Side-chain replacements in an antibody Fv directed at replication factor A protein 3

A tryptophan, the only one in the target sequence, sits on a strand beside a serine-rich loop at the site examined here. The target is replication factor A protein 3 from Mycenaceae, and the binder is an antibody Fv. All structures and outcomes come from computational prediction, with nothing measured in an assay.

Target sequence: MSTSTESFSSQRVNSSLLPSYTGKAVRLTCRPLRTSAAGWTVQAPDGGEVTVTLLSDQLSSDSFYEVKGQVVNGTTVKALQVMKLEDTLDMALVNDTINMMHDPRFFNKIFVEE

Starting heavy and light chains: VH: EVQLQESGPSLVKPSQTLSLTCSVTGDEVTSETWSWIRKFPGNKLEYMGYIDFSGNIKYHPSLKSRISITRDTSKNQYYLQLNSVTTEDTATYYCASREGDVWGAGTTVTVSS VL: DIVLTQSPATLSVTPGDSVSLSCRASQSVVDRLHWYQQKSHESPRLLIKYASIRNSGIPSRFSGSGSGTDFTLSINSVETEDFGMYFCQQDLKGQSTFGGGTKLEIK

Modelled complex:
């Protein structure tokens, strides 16, 4: 509890997957678009816009970030951590990887059998 | 609703500095990344540069020696300065959000003696 | 600089025709390719972002495709309000650039 034990079970998601992770911690690769009193609006790998609250860091429009946060709903994540990534990132490739990891055939074989 | 409006001189003499203002309404100038883009006669567009929500600035390399983009949060405005203008700087100048979804109406600037 | 070459330079069509506009990049821009429309005496209007994502409020007759170096804007059943200039833009590298434009005009 005093130090969060990080596991690989924190899943990388895009914006379309957020409803499936309500209440859970996720990792969101993103690019900041705008800020307001409500928090940051960022772009997810699938192009969807996500509101990230509780993030006080000053972000750069030229950088990509990974936000570890708790999913509030299909459009909103509460930030727990933010990590700056490389300035050049292929978001379409990131998105393809996320979708592959969530393919029911792979996901079912690893976690749950139907 | 976010609105952008350019203002400044319509005529500037060669070798002088072109100064333009973009007034932002419906949003804070610190909430987004804002850019300057110009359209030359003949329908050629050039992306000049931007200032982001954190105050970071980026310029087109061909303009870097003569361009300045700044902002004033108390007036909710951001600015373009272009030094040492020539007739080749005659264009319609736009302010726009970096994402390209909000544009000002544009202001035509002629550089002529 | 990444050069964007748009073709054709001019495309003359009758309302109701379907058209495709090409934008080719001198090097890969991945999916960082955006499409704008500009009508006479108006500001540019964002149509498609990231090669294929329609901007909010853009009619479904507009669609985009492609990745890397070859990109296409498609307009199904051109309407009279669609005539004007079309520009592609890349923003992958710090020097954002625009293509030279395609003029869509009435035949």
């Amino acid at each position: 509890m005093s130090t969060s034990t990080e596991s690989f079970s924190s899943q990388r998601v895009n914006s379309s997957l957020l409803p499936s992770y309500t209440g859970k911690a996720v990792r969101l690769t993103c690019r900041p678009l705008r800020t307001s009193a409500a928090g940051w609006t960022v772009q997810a790998p699938d192009g969807g816009e996500v509101t990230v609250t509780l993030l006080s860091d000053q972000l750069s429009s030229d950088s990509f970030y990974e936000v570890k946060g708790q999913v509030v709903n299909g459009t909103t994540v509460k930030a727990l951590q933010v990590m700056k990534l490389e300035d050049t990132l292929d978001m379409a490739l990131v998105n393809d990887t996320i979708n592959m990891m969530h393919d029911p055939r792979f996901f079912n074989k690893i976690f749950v059998e139907e | 609703e976010v609105q952008l409006q350019e203002s400044g001189p319509s005529l500037v003499k060669p070798s002088q500095t072109l100064s333009l203002t973009c007034s932002v309404t419906g949003d804070e100038v610190t909430s987004e990344t804002w850019s300057w883009i110009r359209k030359f006669p003949g329908n050629k567009l050039e992306y000049m540069g931007y200032i982001d929500f954190s105050g970071n600035i980026k310029y087109h390399p061909s303009l870097k020696s003569r361009i300045s983009i700044t902002r004033d949060t108390s007036k909710n405005q951001y600015y373009l300065q272009l030094n040492s203008v020539t007739t080749e700087d005659t264009a319609t100048y736009y302010c726009a959000s970096r994402e390209g979804d909000v544009w000002g109406a544009g202001t035509t600037v002629t550089v002529s003696s | 600089d990444i050069v964007l070459t748009q073709s054709p330079a001019t495309l003359s069509v009758t309302p109701g025709d379907s058209v495709s506009l090409s934008c080719r990049a001198s090097q890969s821009v991945v999916d960082r390719l955006h499409w704008y429309q500009q009508k006479s005496h108006e500001s540019p209007r964002l149509l498609i972002k990231y090669a294929s994502i329609r901007n909010s409020g853009i009619p479904s007759r507009f669609s985009g495709s492609g990745s890397g170096t070859d990109f296409t804007l498609s307009i199904n059943s051109v309407e009279t309000e669609d005539f004007g200039m079309y520009f592609c833009q890349q923003d992958l590298k710090g020097q954002s650039t625009f293509g030279g434009g395609t003029k869509l005009e009435i035949k």

Numbering is sequential along each chain. Binder residues are marked heavy or light, and unmarked residues belong to the target. At the start, heavy F53 rests against W40 and its neighbours, heavy D52 and heavy R98 hydrogen-bond to S61, and heavy E99 pairs with R31.

Round 1 makes two light-chain replacements, V to L at position 30 and A to T at position 51. Against the starting design, predicted binding is judged better. Light L30 in CDR-L1 lies against D90, as the valine does, while light position 51 in CDR-L2 has no lasting contact in either form. Heavy F53 gains contact with R34. The longer leucine may fit the loop around D90 more closely, but the two effects cannot be separated. Both replacements enter the current lead.

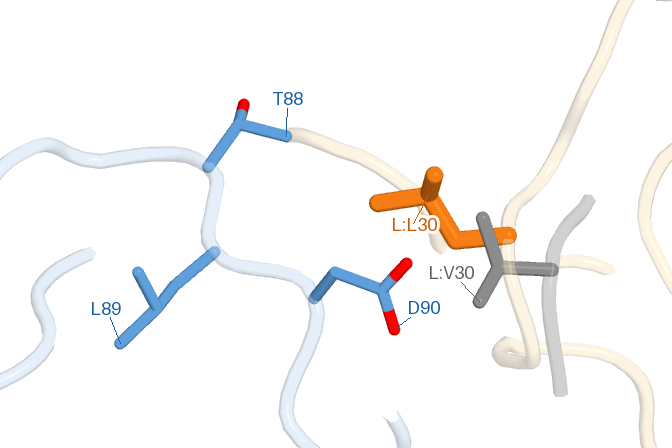
V to L at light position 30 with target T88, L89 and D90, showing the old side chain in gray, the new one in orange and the target in blue. Each close-up shows one of several predicted models, with close polar atoms joined by dashes; a bond that most other predictions lack is treated as absent in the text.

Round 2 changes D to S at heavy position 52 and N to I at heavy position 56, both in CDR-H2. Afterwards, predicted affinity is far lower. Heavy D52 hydrogen-bonds to the side chain and backbone of S61, whereas heavy N56 only grazes L59 and S60. The variant cannot be placed reliably, so its contacts are unknown. Loss of the carboxylate is a plausible cause, although the isoleucine may contribute.

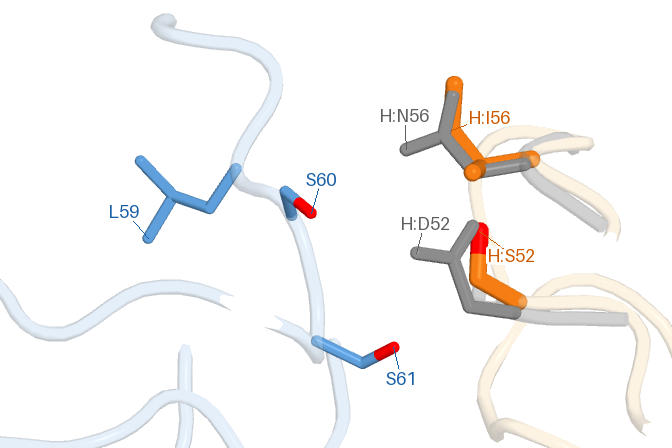
D to S at heavy 52 and N to I at heavy 56, laid onto the earlier design's pose, with target L59, S60 and S61.

In round 3, the variant with E to A at heavy position 32 is predicted to engage the target about as strongly as the current lead. The CDR-H1 glutamate forms a salt bridge with R34, while alanine merely brushes L33 and R34. The bridge appears dispensable, perhaps because water competes for both charges. The lead retains glutamate.

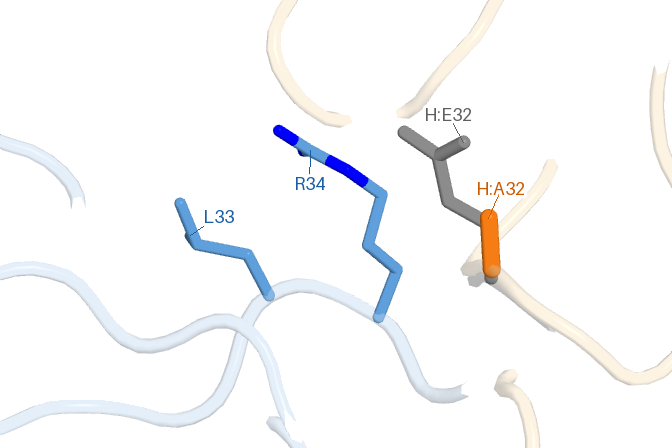
E to A at heavy 32, with target L33 and R34.

Round 4, R to D at light position 32, is flagged for a predicted loss of affinity. The CDR-L1 arginine sits near the like charge of R31, so an acid might seem suitable, but the aspartate finds no steady partner. Heavy S31 trades a hydrogen bond to the T35 backbone for simple contact, and heavy F53 loses touch with R34. The local contacts do not explain the decline.

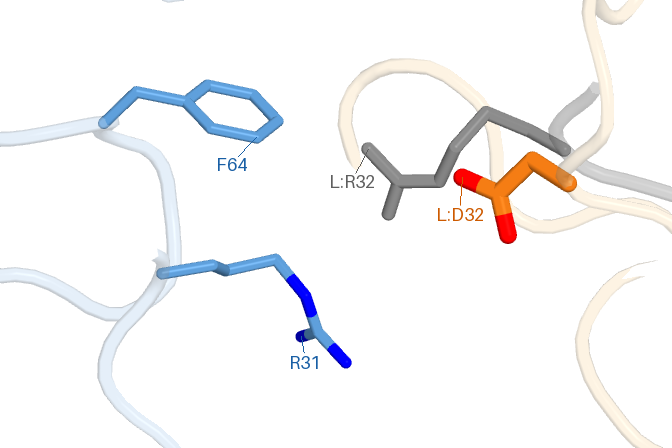
R to D at light 32, with target R31 and F64.

Round 5 scores D to G at heavy position 52 against the current lead, and modelled binding is judged worse. Glycine gives up the aspartate's hydrogen bonds and scarcely reaches S61. Heavy S54 also loses its bond to the L59 backbone, and heavy R98 its bond to the S61 side chain. Heavy N56 gains bonds to S61 and D62, and heavy Y50 settles against D62, without making up the difference. The carboxylate probably organises the polar network along this loop.

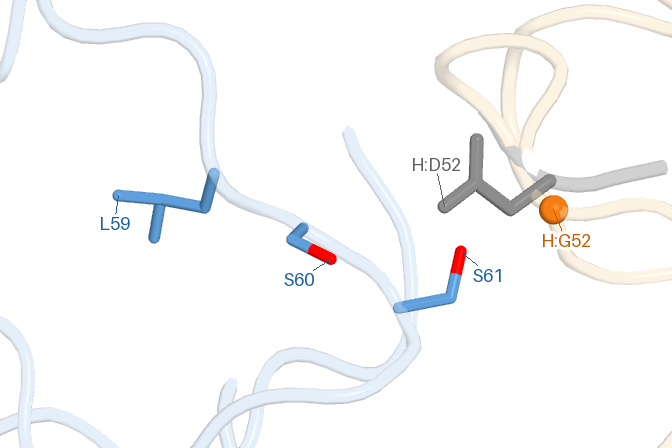
D to G at heavy 52, with target L59, S60 and S61.

After N to Q at heavy position 56 in round 6, expected affinity is about the same. Asparagine skims L59 and S60, and the longer amide makes no persistent contact, consistent with a peripheral position. Elsewhere, light D31 gains a bond to the A92 backbone but approaches the like charge of D90. Heavy S31 and heavy D52 each lose a bond to the target backbone, and heavy F53 leaves R34. The replacement is not retained.

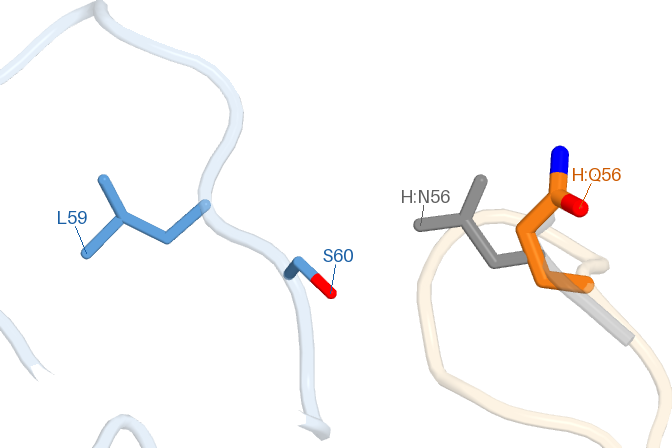
N to Q at heavy 56, with target L59 and S60.

Round 7 combines R to K at heavy position 98 with E to V at heavy position 99, both in CDR-H3. The variant is predicted to engage the target less strongly than the current lead. Lysine preserves the salt bridge with D62 but lacks arginine's hydrogen bonds to S61. Valine forfeits the glutamate's salt bridge with R31 and has only marginal contact with L33. Heavy E32 also lies less closely against R34. Either replacement could account for the loss.

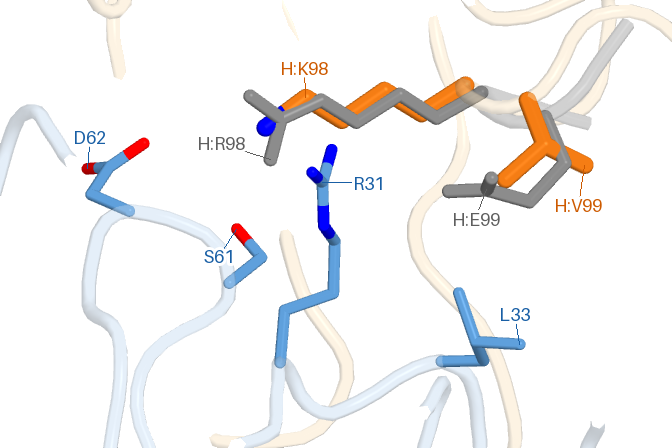
R to K at heavy 98 and E to V at heavy 99, with target R31, L33, S61 and D62.

In round 8, S to R at heavy position 54 is flagged for a large predicted loss of affinity. The CDR-H2 serine rests against Q58 and hydrogen-bonds to the L59 backbone. With arginine, the prediction yields no dependable arrangement of the complex. A long, charged side chain may be difficult to accommodate so near the target loop.

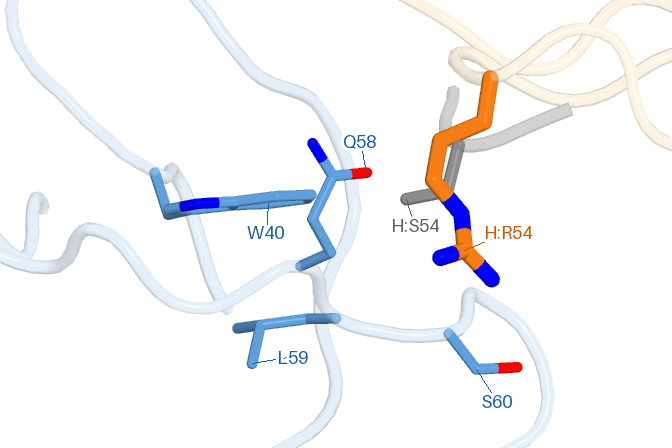
S to R at heavy 54, with target W40, Q58, L59 and S60.

Round 9 pairs S to G at heavy position 31 with E to I at heavy position 99. Relative to the current lead, computed binding is judged worse. Glycine in CDR-H1 keeps the backbone-to-backbone bond with T35 but loses the serine's additional bond there. Isoleucine retains neither the R31 salt bridge nor the L33 contact, and heavy E32 again loosens against R34. Removal of heavy E99 is shared with round 7, which suggests a common cause without isolating it.

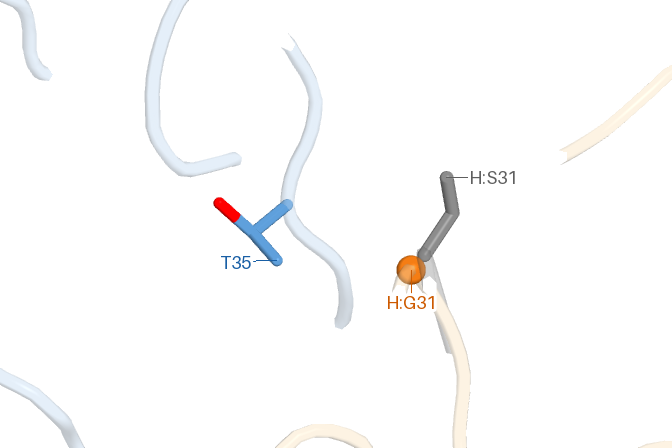
S to G at heavy 31, with target T35.

After E to D at heavy position 99 in round 10, predicted affinity is far lower. The shorter acid forms a salt bridge with R34 in place of R31 and no longer lies against L33, while heavy F53 loses contact with R34. Charge alone is therefore insufficient. Together with the valine and isoleucine variants, this suggests that the position needs both the carboxylate and the reach of glutamate.

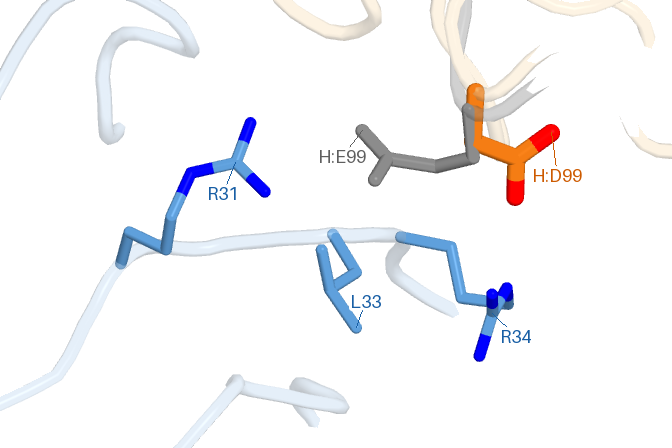
E to D at heavy 99, with target R31, L33 and R34.

Round 11 introduces D to E at heavy position 52 and S to G at heavy position 54. The variant is expected to engage the target about as strongly as the current lead. Glutamate maintains the hydrogen bonds to S61, though with less close contact, and glycine drops the L59 bond and just grazes Q58. Heavy S31 loses its additional bond to T35, and light D31 nears D90. Either acid seems able to serve S61, although the two replacements could offset each other. Neither is carried forward.

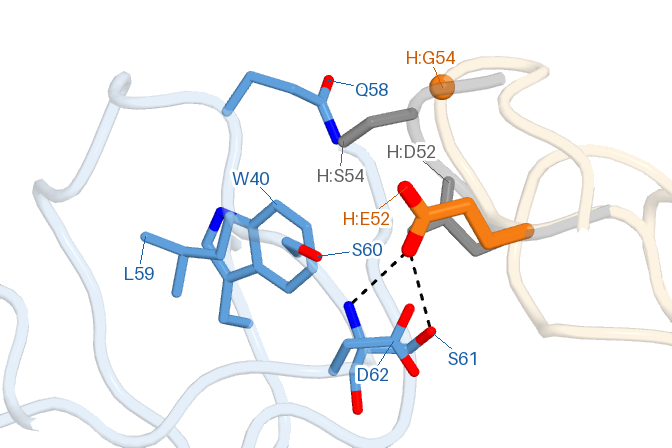
D to E at heavy 52 and S to G at heavy 54, with target W40, Q58, L59, S60, S61 and D62.

Round 12, T to Y at heavy position 33, is flagged for a large drop in predicted affinity. The CDR-H1 threonine lies just within reach of L33 and S61, and the tyrosine variant has no reliable placement on the target. The ring probably exceeds the space available, so faint contact need not imply room to grow.

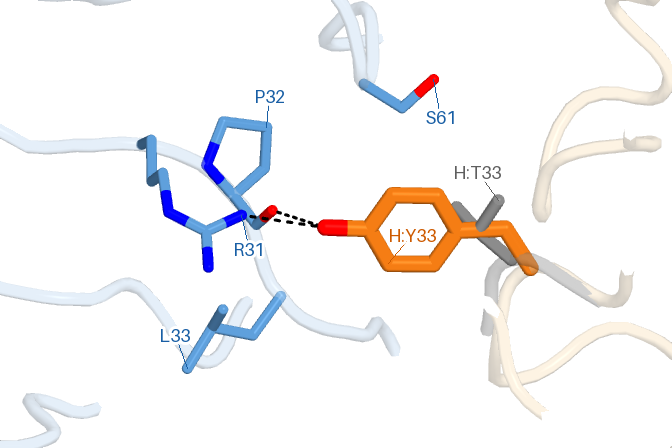
T to Y at heavy 33, with target R31, P32, L33 and S61.

Round 13 scores S to N at heavy position 54, and predicted binding is judged better than that of the current lead. Asparagine keeps the Q58 contact and the L59 backbone bond, and adds a hydrogen bond to Q58. The shifts elsewhere match those of round 6, which brings no gain, so the new bond is the likelier explanation. A compact amide apparently reaches Q58 without the bulk or charge of arginine. Heavy N54 joins the lead.

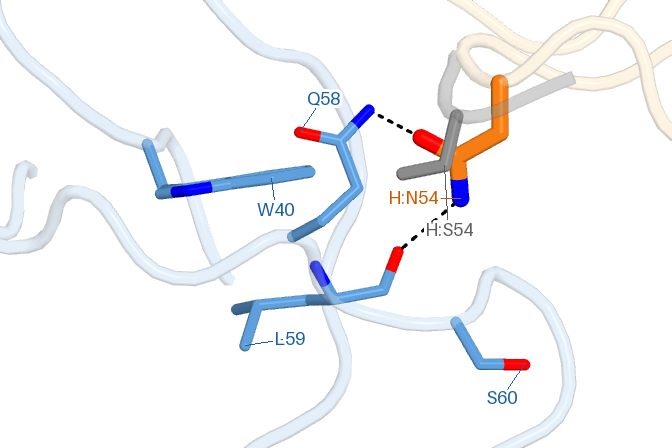
S to N at heavy 54, with target W40, Q58, L59 and S60.

After T to N at heavy position 30 in round 14, modelled affinity is about the same. Both CDR-H1 side chains only brush T35, and no other contact changes, as might be expected at the rim of an interface. The lead keeps threonine.

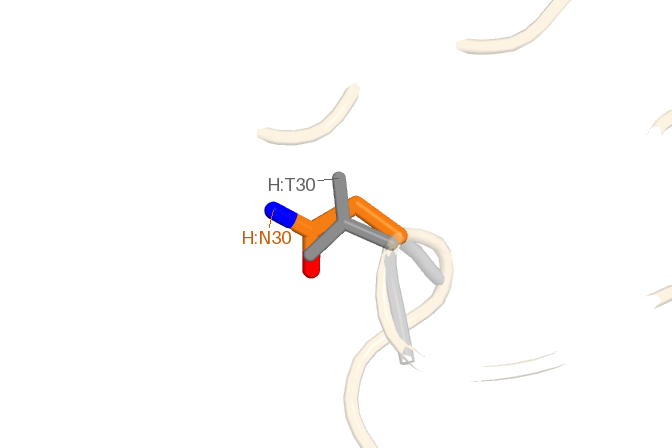
T to N at heavy 30, with no target residue close enough to be drawn.

Round 15 changes T to S at heavy position 33 and I to T at heavy position 57. The variant is predicted to engage the target more strongly than the current lead. Serine, like threonine, lightly touches L33 and S61, and heavy position 57 in CDR-H2 has no stable contact before or after. Heavy R98 moves away from the like charge of R31 but loses its bond to the S61 backbone. Reduced crowding at heavy position 33 would fit the tyrosine result, but the contacts give no clear cause, and neither replacement is tested alone. Both are retained.

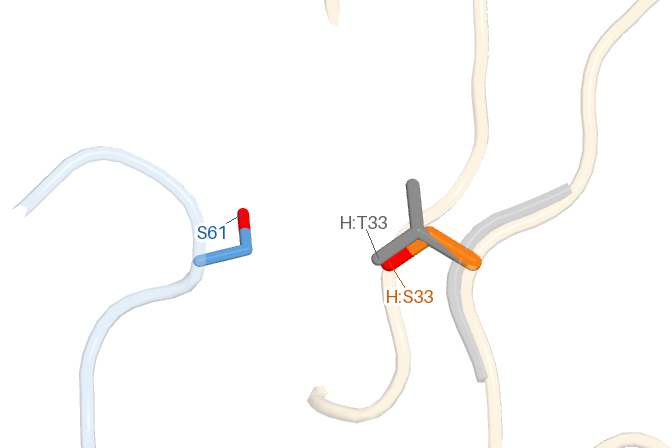
T to S at heavy 33, with target S61.

The round 15 design is the best overall, carrying light L30 and T51 and heavy S33, N54 and T57. Its predicted binding is far better than that of the starting design, and its interface is modelled with confidence.

Final heavy and light chains: VH: EVQLQESGPSLVKPSQTLSLTCSVTGDEVTSESWSWIRKFPGNKLEYMGYIDFNGNTKYHPSLKSRISITRDTSKNQYYLQLNSVTTEDTATYYCASREGDVWGAGTTVTVSS VL: DIVLTQSPATLSVTPGDSVSLSCRASQSVLDRLHWYQQKSHESPRLLIKYTSIRNSGIPSRFSGSGSGTDFTLSINSVETEDFGMYFCQQDLKGQSTFGGGTKLEIK

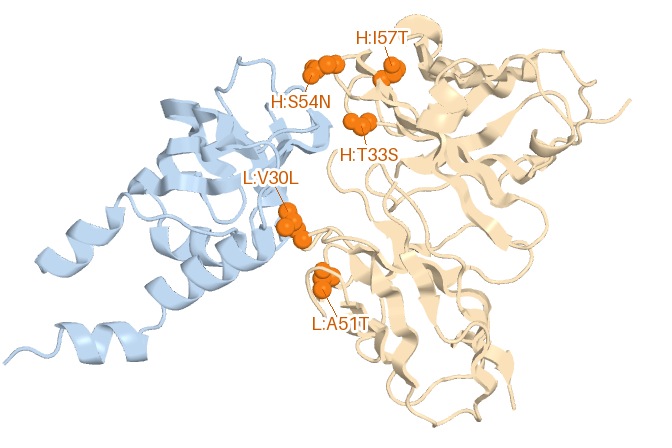
The final complex, with the target in pale blue, the binder in pale orange and side chains that differ from the start as orange spheres.

The predictions favor a binder that meets the Q58 to D62 loop with closely matched polar groups: an acid at heavy 52 for S61, asparagine at heavy 54 for Q58 and the L59 backbone, and probably arginine at heavy 98 for S61 and D62. On the adjacent strand, they favor glutamate at heavy 99 to reach R31 and L33, with a small residue at heavy 33. Heavy F53 supplies an aromatic surface for P32, L33 and W40, and heavy Y50 and light Y50 bond to D62 and R31 respectively, although these three are never varied. Heavy positions 30, 32 and 56 tolerate the single replacements tried. The predictions weigh against bulky residues at heavy 33 or 54, removing the acid at heavy 52, a shorter or hydrophobic side chain at heavy 99, and aspartate at light 32.